# An antibody Fv against the helices and loop of MntR

A proline, flanked by a glutamate and an arginine, sits in a loop beside a largely helical surface of the bacterial transcriptional regulator MntR. This site was the target for a ranked series of antibody Fv variants. All structures and outcomes here were predicted by a model, and real binding may differ.

Target sequence: MSPSREKAVAASTRFKRTRADHRDETAEDYVEAVADLIEQTGEARVRDLAKVMGVSHVTVTRIVSRLCTLGLLSTEPRKPIHLTDDGRQMAQASRERHEVVLSFLKALGVQEENANLDAEGIEHHVSEETLAAMRRYLQSV

Starting design: VH: EVTLKESGPALVKPTQTLTLTCTFSGFSLSTSYVAAGWIRQPPGKALEWLANIYWSDSKSYNPSLKNRLTISKDTSKNQVVLTMTNMDPVDTATYYCARAEGPDSEVWGQGTMVTVSS VL: DIQMTQSPSSLSASVGDRVTITCLASEDIDDMLAWYQQKPGKAPKLLIFAADTLESGVPSRFSGSGSGTDYTLTISSLQPEDFATYYCQQAITSSLTFGGGTKVEIK

Backbone model:
Amino acid sequence: MSPSREKAVAASTRFKRTRADHRDETAEDYVEAVADLIEQTGEARVRDLAKVMGVSHVTVTRIVSRLCTLGLLSTEPRKPIHLTDDGRQMAQASRERHEVVLSFLKALGVQEENANLDAEGIEHHVSEETLAAMRRYLQSV
Amino acid sequence: EVTLKESGPALVKPTQTLTLTCTFSGFSLSTSYVAAGWIRQPPGKALEWLANIYWSDSKSYNPSLKNRLTISKDTSKNQVVLTMTNMDPVDTATYYCARAEGPDSEVWGQGTMVTVSS
Amino acid sequence: DIQMTQSPSSLSASVGDRVTITCLASEDIDDMLAWYQQKPGKAPKLLIFAADTLESGVPSRFSGSGSGTDYTLTISSLQPEDFATYYCQQAITSSLTFGGGTKVEIK
């Protein structure tokens, strides 16, 4: 394998981890958005998700269809989108992860505004090992 | 490469309970947002969905068969199991297991033919 | 309970033909429709979900369209490997239901 090909393969490997994280991020983001809409307005509809997520109705339908197949959301004709028990578990786990990352950044001395932005940007890309390390650190301060 | 393989008896007598096992290779049931399920097809007829099981162990069943079906998973064996009670000749079919995972494509087993007769 | 009606139940076609298969839902399913292909002795293969979204690896000659209760699978230029039975499936409820199937045969 030539040196140029070895560099391309190495770069591709890096992006494979990132793409997997983005797939999970999409599912978690949509499930959280549904949970938030239900809390804020009493229901979640395709049009509301499209507005919140900044995407087309067609894109929302594609993602909702896949999340229903995974048992995270449920739909019925002419009714709003619902969370399943699995979807609620995912939303809760995602919120707990956010709190750990946010608290860790604040404990490092990051100011509130940047701590919130950075937590949103990295929380879906943190391994369980890293989250456990963050939790241990928080217990020591 | 992800593969699924169904196993169980090829012949069952009327009134007996059928137990089918789906064994997964190439990924782990315990580490992914995964939905797995069972679908059957009588010879020359349409597909009929039976049951699904999800990553948190929640389940859904075909309402017309719900009282006869139990789905479970054994993550230590990487298996999903379907039990169907009170078998009848009309339940003669090929039984498939299938899996969906995140944005990745759906994967099906080859299917196993189950004949119900005296 | 949502009934899915496919038509035709079978058709004969030649390689290169444009093939159209329809699926009618008993009520509005909001584009929550999948299409499957099944060859004799093989398991079904997902082709399309969300009415018009091709599954990864599916050739672009396959397309889905429709809305509400009326949906269509189109094969723009039939190939030898496309002779199979095709099923639609509604996915809007947790009680998944399939259409009766459409067998595409070589003329």
């Amino acid at each position: 394998m030539s040196p140029s090909r070895e560099k391309a393969v190495a770069a591709s490997t890096r992006f494979k981890r990132t793409r997997a994280d983005h797939r999970d991020e999409t599912a978690e983001d949509y499930v959280e958005a549904v949970a938030d809409l239900i809390e804020q307005t009493g229901e979640a509809r395709v049009r509301d998700l499209a507005k919140v997520m900044g995407v087309s109705h067609v894109t929302v339908t594609r993602i909702v269809s896949r999340l229903c197949t995974l048992g995270l959301l449920s739909t019925e004709p002419r009714k709003p989108i619902h969370l399943t028990d699995d979807g609620r578990q995912m939303a809760q786990a995602s919120r707990e992860r956010h709190e750990v990352v946010l608290s860790f950044l604040k404990a490092l001395g990051v100011q509130e505004e940047n701590a919130n932005l950075d937590a949103e940007g990295i929380e879906h890309h943190v391994s369980e090992e890293t989250l456990a390390a963050m939790r241990r650190y928080l217990q020591s301060v | 490469e992800v593969t699924l393989k169904e196993s169980g008896p090829a012949l069952v007598k009327p009134t007996q309970t059928l137990t089918l096992t789906c064994t997964f290779s190439g990924f782990s049931l315990s580490t992914s947002y995964v939905a797995a399920g069972w679908i059957r097809q009588p010879p020359g007829k349409a597909l009929e969905w039976l049951a699904n099981i999800y990553w948190s162990d929640s389940k859904s069943y075909n309402p017309s068969l719900k009282n006869r079906l139990t789905i479970s998973k054994d993550t230590s064996k990487n298996q999903v199991v379907l039990t169907m009670t009170n078998m009848d000749p009309v339940d003669t079919a090929t039984y498939y297991c299938a899996r969906a995972e995140g944005p990745d494509s759906e994967v099906w087993g080859q299917g196993t033919m189950v004949t119900v007769s005296s | 309970d949502i009934q899915m009606t496919q038509s035709p139940s079978s058709l004969s076609a030649s390689v290169g033909d444009r093939v159209t298969i329809t699926c009618l839902a008993s009520e509005d399913i909001d584009d929550m429709l999948a299409w499957y292909q099944q060859k004799p002795g093989k398991a079904p293969k997902l082709l399309i979900f969300a009415a018009d979204t091709l599954e990864s690896g599916v050739p672009s000659r396959f397309s889905g369209s429709g809305s509400g209760t009326d949906y269509t699978l189109t094969i723009s230029s039939l190939q030898p490997e496309d002779f199979a039975t095709y099923y639609c499936q509604q996915a809007i409820t947790s009680s998944l239901t399939f259409g009766g199937g459409t067998k595409v045969e070589i003329k």

Numbering runs sequentially along each chain. Binder residues are marked VH or VL, and unmarked residues belong to MntR. Each variant was made from the running best, initially the starting design, and compared with it.

## The VH contacts and the Pro77 loop

The first variant was VH Y33P + S58A. In CDR-H1, VH Tyr33 had hydrogen-bonded to Glu28 and rested against Met90, while VH Ser58 in CDR-H2 had hydrogen-bonded to Asp86. Predicted binding was greatly reduced, and the Fv could not be placed reliably. Both mutations removed a hydroxyl, and proline may also have distorted the backbone, but their effects could not be separated.

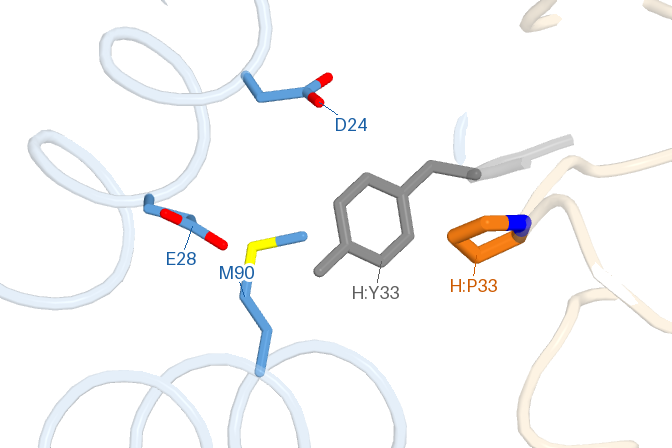
VH Y33P laid onto the earlier pose near Asp24, Glu28 and Met90, with the old side chain gray, the new one orange and target residues blue. These views use one predicted model apiece and draw its polar contacts as dashes; a bond that most other predictions lack is treated as absent in the text.

VL I92W altered a CDR-L3 isoleucine that lay along Thr75, Glu76 and Pro77 and made a backbone hydrogen bond to Thr75. This variant ranked far lower. Its pose was uncertain, perhaps because a broad, rigid indole could not fit against the loop.

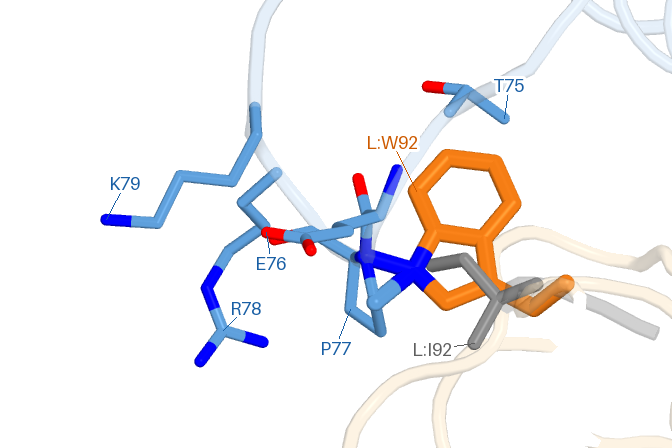
VL I92W beside the target stretch from Thr75 to Lys79.

VL E27L + M32H changed CDR-L1, where VL Glu27 had touched Pro77 and formed a salt bridge with Arg78, and VL Met32 had covered Val64, Ser65 and Cys68. Predicted binding was reduced. No dependable complex emerged, and either the lost charge or the lost methionine packing could have contributed.

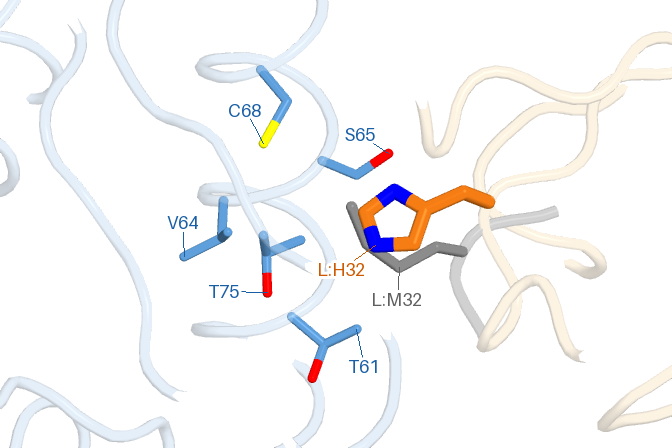
VL M32H near Val64, Ser65 and Cys68.

VH S56R replaced another CDR-H2 serine hydrogen-bonded to Asp86. The ranking stayed about the same. The arginine lay against Asp86 and Gln89, while VH Pro103 reached Arg66 and VL Asp52 formed a salt bridge with Arg62. These gains may have offset the lost bond, but the mutation was not kept.

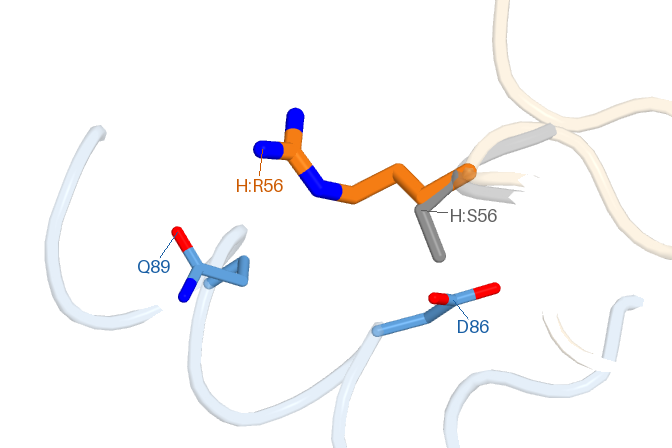
VH S56R with Asp86 and Gln89.

VH E101V + VL I92S changed a CDR-H3 glutamate that grazed Leu70, together with the isoleucine on the Pro77 loop. A large reduction in predicted binding followed, with no reliable pose. Serine probably offered the loop too little surface, although the VH mutation may also have mattered.

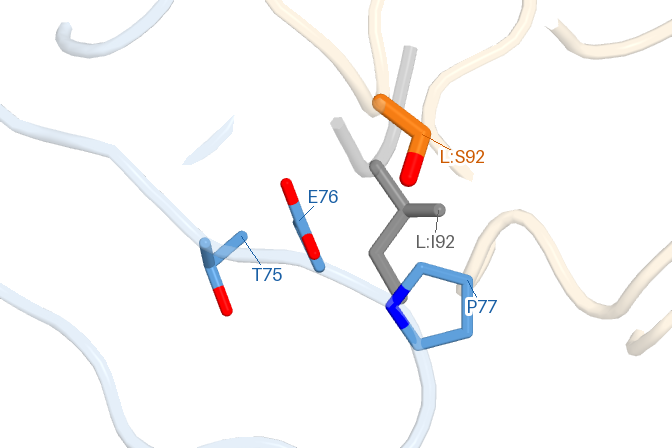
VL I92S against Thr75, Glu76 and Pro77.

## VL and the helix from His57 to Arg66

VL D52E lengthened a CDR-L2 aspartate that had no consistent target contact. Predicted binding improved, and this variant became the running best. The glutamate reached Val58, and the framework residue VL Phe49 gained contact with Arg62. With the charge conserved, a better local fit was a plausible cause.

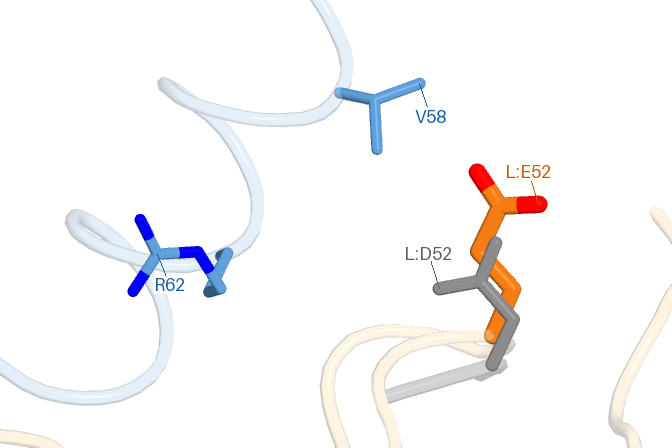
VL D52E near Val58 and Arg62.

In VL F49Y + I92R, the original phenylalanine had lain against Arg62 and Arg66, and the isoleucine against the Pro77 loop. The pair ranked far lower. Without a trustworthy pose, contacts could not show which mutation was responsible.

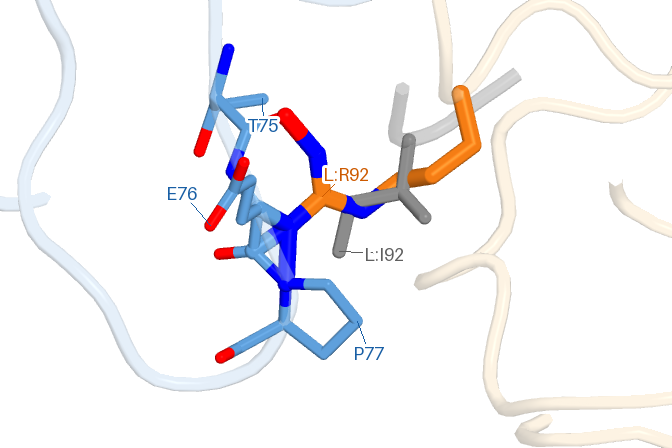
VL I92R beside Thr75, Glu76 and Pro77.

VL E52S shortened the glutamate resting on Val58 and removed its charge. Predicted binding was essentially unchanged, so glutamate stayed. Serine only brushed Val58, suggesting that the earlier gain owed more to replacing aspartate than to this contact.

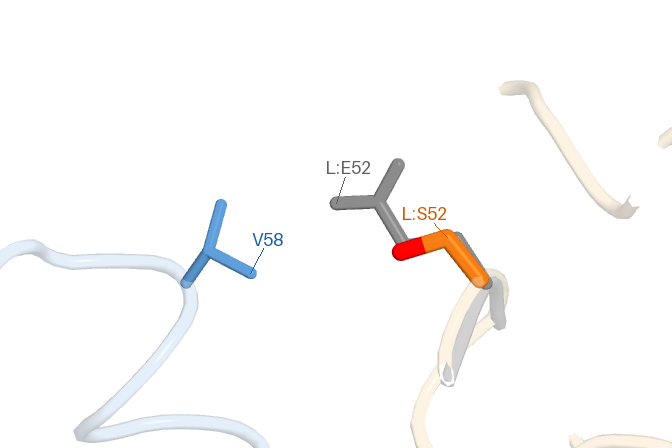
VL E52S next to Val58.

VL D30I + F49Y replaced a CDR-L1 aspartate loosely touching Thr61, Pro77 and Arg78, along with the phenylalanine on Arg62 and Arg66. Predicted binding was sharply reduced, and the pose was unresolved. Both variants containing VL Tyr49 had now fared badly, hinting that its hydroxyl was poorly accommodated, though it was never tested alone.

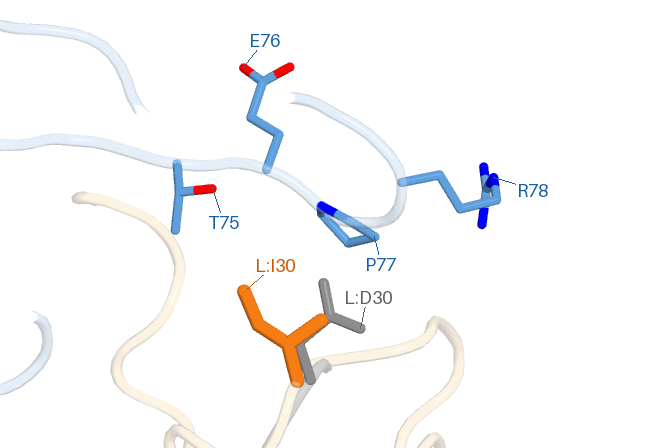
VL D30I near Thr75, Glu76, Pro77 and Arg78.

VH S32K + VL D31L changed a CDR-H1 serine without a steady partner and a CDR-L1 aspartate that skimmed Thr61. The variant ranked higher, and both mutations were carried forward. VL Leu31 settled against Val58 and Thr61, whose methyl groups suit a nonpolar neighbour, while VH Lys32 found no regular contact. VL Asp30 gained a hydrogen bond to His57 and VH Tyr33 met Leu72, but losses included the bond from VH Ser58 to Asp86. Neither mutation could be credited alone.

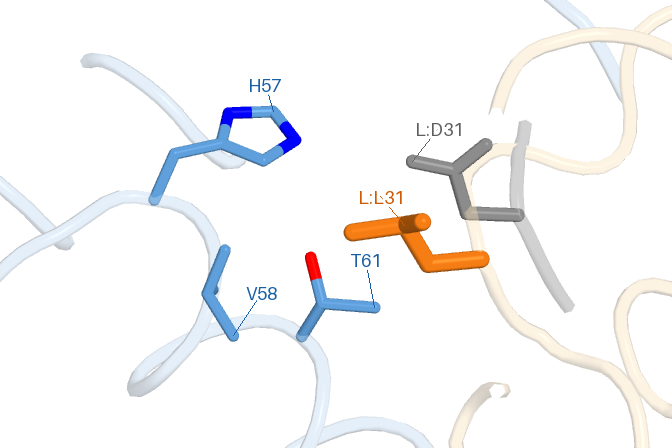
VL D31L with His57, Val58 and Thr61.

VL E27D + L31D shortened the glutamate paired with Arg78 and reverted the leucine on Val58 and Thr61. Predicted binding hardly changed, and the running best stood. VL Asp27 preserved the salt bridge and the Pro77 contact, so either acid seemed adequate. VL Asp31 only grazed Thr61, and the His57 bond disappeared, suggesting that neither this bond nor the leucine packing was essential.

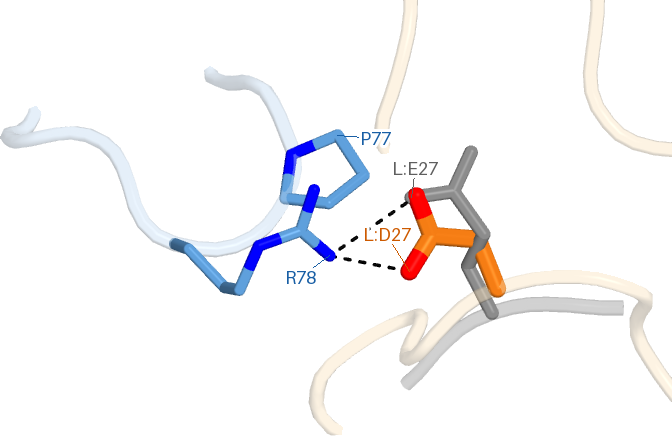
VL E27D beside Pro77 and Arg78.

## Around Cys68, Leu70 and Asp86

VH W55N + VL M32H replaced a CDR-H2 tryptophan lying on Gln89 and the methionine on Ser65 and Cys68. The variant ranked about level and was not retained. The asparagine just reached Asp86, and the histidine kept contact with Ser65. This tolerance pointed toward VL E27L as the cause of the earlier CDR-L1 loss, although the backgrounds differed.

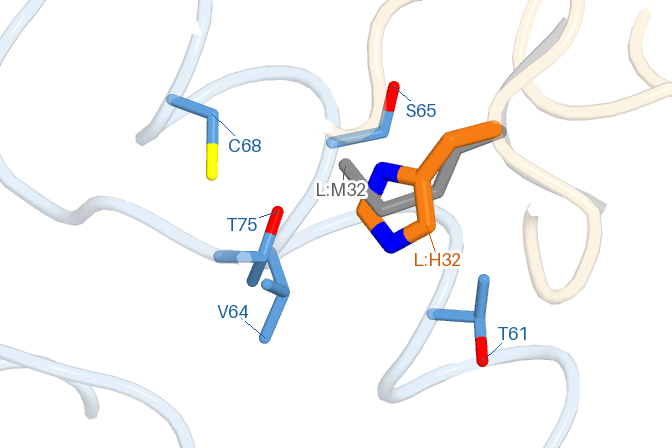
VL M32H among Thr61, Val64, Ser65, Cys68 and Thr75.

VH V34W + VL A91L enlarged a CDR-H1 valine with no stable contact and a CDR-L3 alanine at the fringe of Thr75. Predicted binding improved, giving a new running best. VH Trp34 merely brushed Leu70, and VL Leu91 remained marginal at Thr75, so direct contacts did not explain the gain. The pair may have repositioned its neighbours: VH Trp55 met Leu72, VH Ser58 regained its bond to Asp86 as VH Ser56 lost a backbone bond there, and VL Phe49 exchanged Arg62 for Ser65.

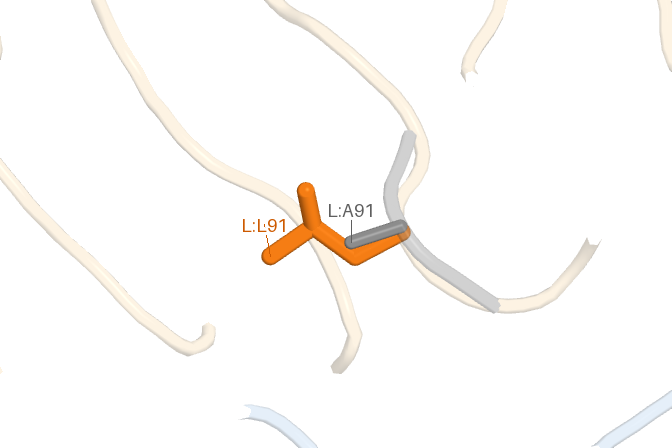
VL A91L, with no target residue close enough to be drawn.

## CDR-L3 along Thr75 to Pro77

VL T93D put an acid in place of a threonine that leaned on Pro77. With predicted binding about unchanged, threonine was kept. The aspartate made only glancing contacts with the loop, implying that packing here contributed little.

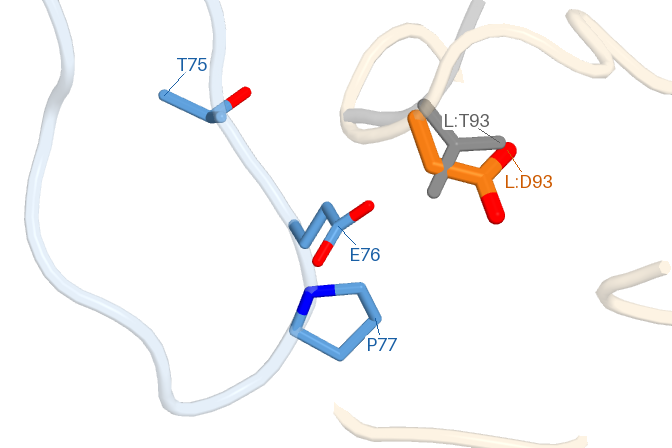
VL T93D near Thr75, Glu76 and Pro77.

VL I92E introduced the same charge one position earlier, where isoleucine spanned Thr75 to Pro77. Predicted binding was greatly reduced. The model found no convincing placement, and repulsion from Glu76 was one possible reason.

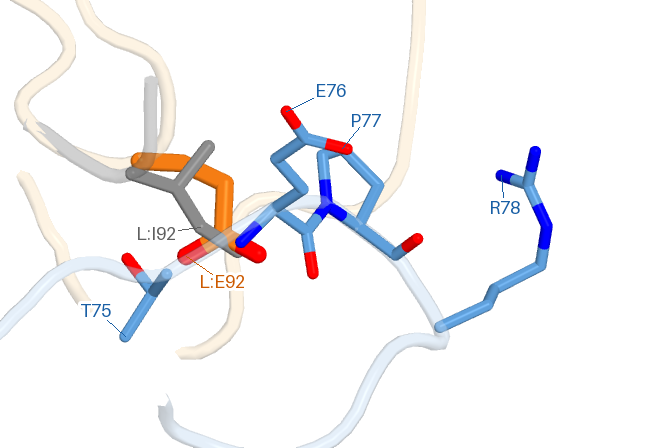
VL I92E facing Thr75, Glu76, Pro77 and Arg78.

VH Y33V + VL I92T shrank both the tyrosine on Met90 and the isoleucine on the loop. This combination ranked far lower. VH Val33 touched Leu70 instead, and VL Thr92 kept only Pro77, losing the backbone bond to Thr75. VL Thr93 gained Cys68 and Ser74, while CDR-L1 lost its hold on His57 and Val58. The smaller side chains may together have let the interface slip.

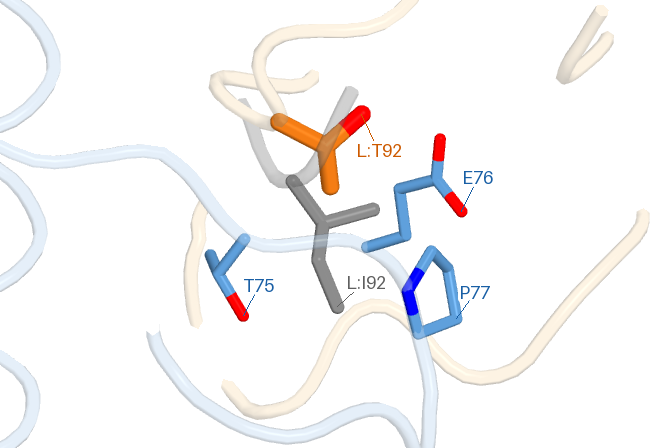
VL I92T with Thr75, Glu76 and Pro77.

VL I92R, this time alone, replaced the isoleucine along Thr75 to Pro77. Predicted binding was effectively unchanged, and isoleucine remained. Arginine preserved the backbone bond to Thr75, lay against Glu76 and Pro77, and hydrogen-bonded to the Glu76 backbone. Its flexible aliphatic stem apparently stood in for isoleucine. This cast further suspicion on VL F49Y in the earlier pairing, though the running best had since changed.

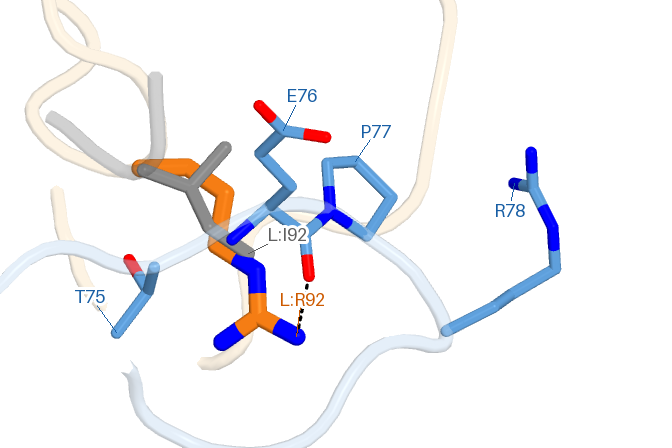
VL I92R alongside Thr75, Glu76, Pro77 and Arg78.

## The whole interface

The overall best design carried VH S32K + V34W and VL D31L + D52E + A91L. It ranked far higher than the start, and its interface was predicted with confidence.

Final design: VH: EVTLKESGPALVKPTQTLTLTCTFSGFSLSTKYWAAGWIRQPPGKALEWLANIYWSDSKSYNPSLKNRLTISKDTSKNQVVLTMTNMDPVDTATYYCARAEGPDSEVWGQGTMVTVSS VL: DIQMTQSPSSLSASVGDRVTITCLASEDIDLMLAWYQQKPGKAPKLLIFAAETLESGVPSRFSGSGSGTDYTLTISSLQPEDFATYYCQQLITSSLTFGGGTKVEIK

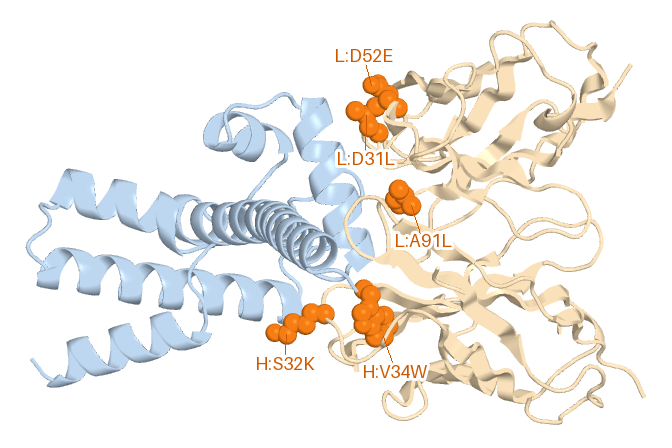
The final complex, with MntR pale blue, the Fv pale orange and side chains that differ from the start as orange spheres.

At the Pro77 loop, the predictions favored isoleucine or arginine at VL 92, each able to cover the loop while keeping the backbone bond to Thr75. Tryptophan and glutamate were disfavored there, as were pairs containing serine or threonine. An acid of either length at VL 27 suited Arg78.

Along the neighbouring helix, the favored design held Arg66 with VL Phe49, VL Glu55 and VH Pro103, and Arg62 with the small VL Ala50 and Thr53. Glutamate or serine was preferable to aspartate at VL 52, and tyrosine at VL 49 appeared best avoided. VH supplied aromatic rings at 33, 54 and 55 for Met90, Leu70 and Leu72, and serine hydroxyls at 56 and 58 for Asp86, although VH 55 and 56 tolerated change. Overall, the predictions favored preserving VH Tyr33, VL Phe49 and the loop contacts, with larger hydrophobic residues added as a pair at VH 34 and VL 91.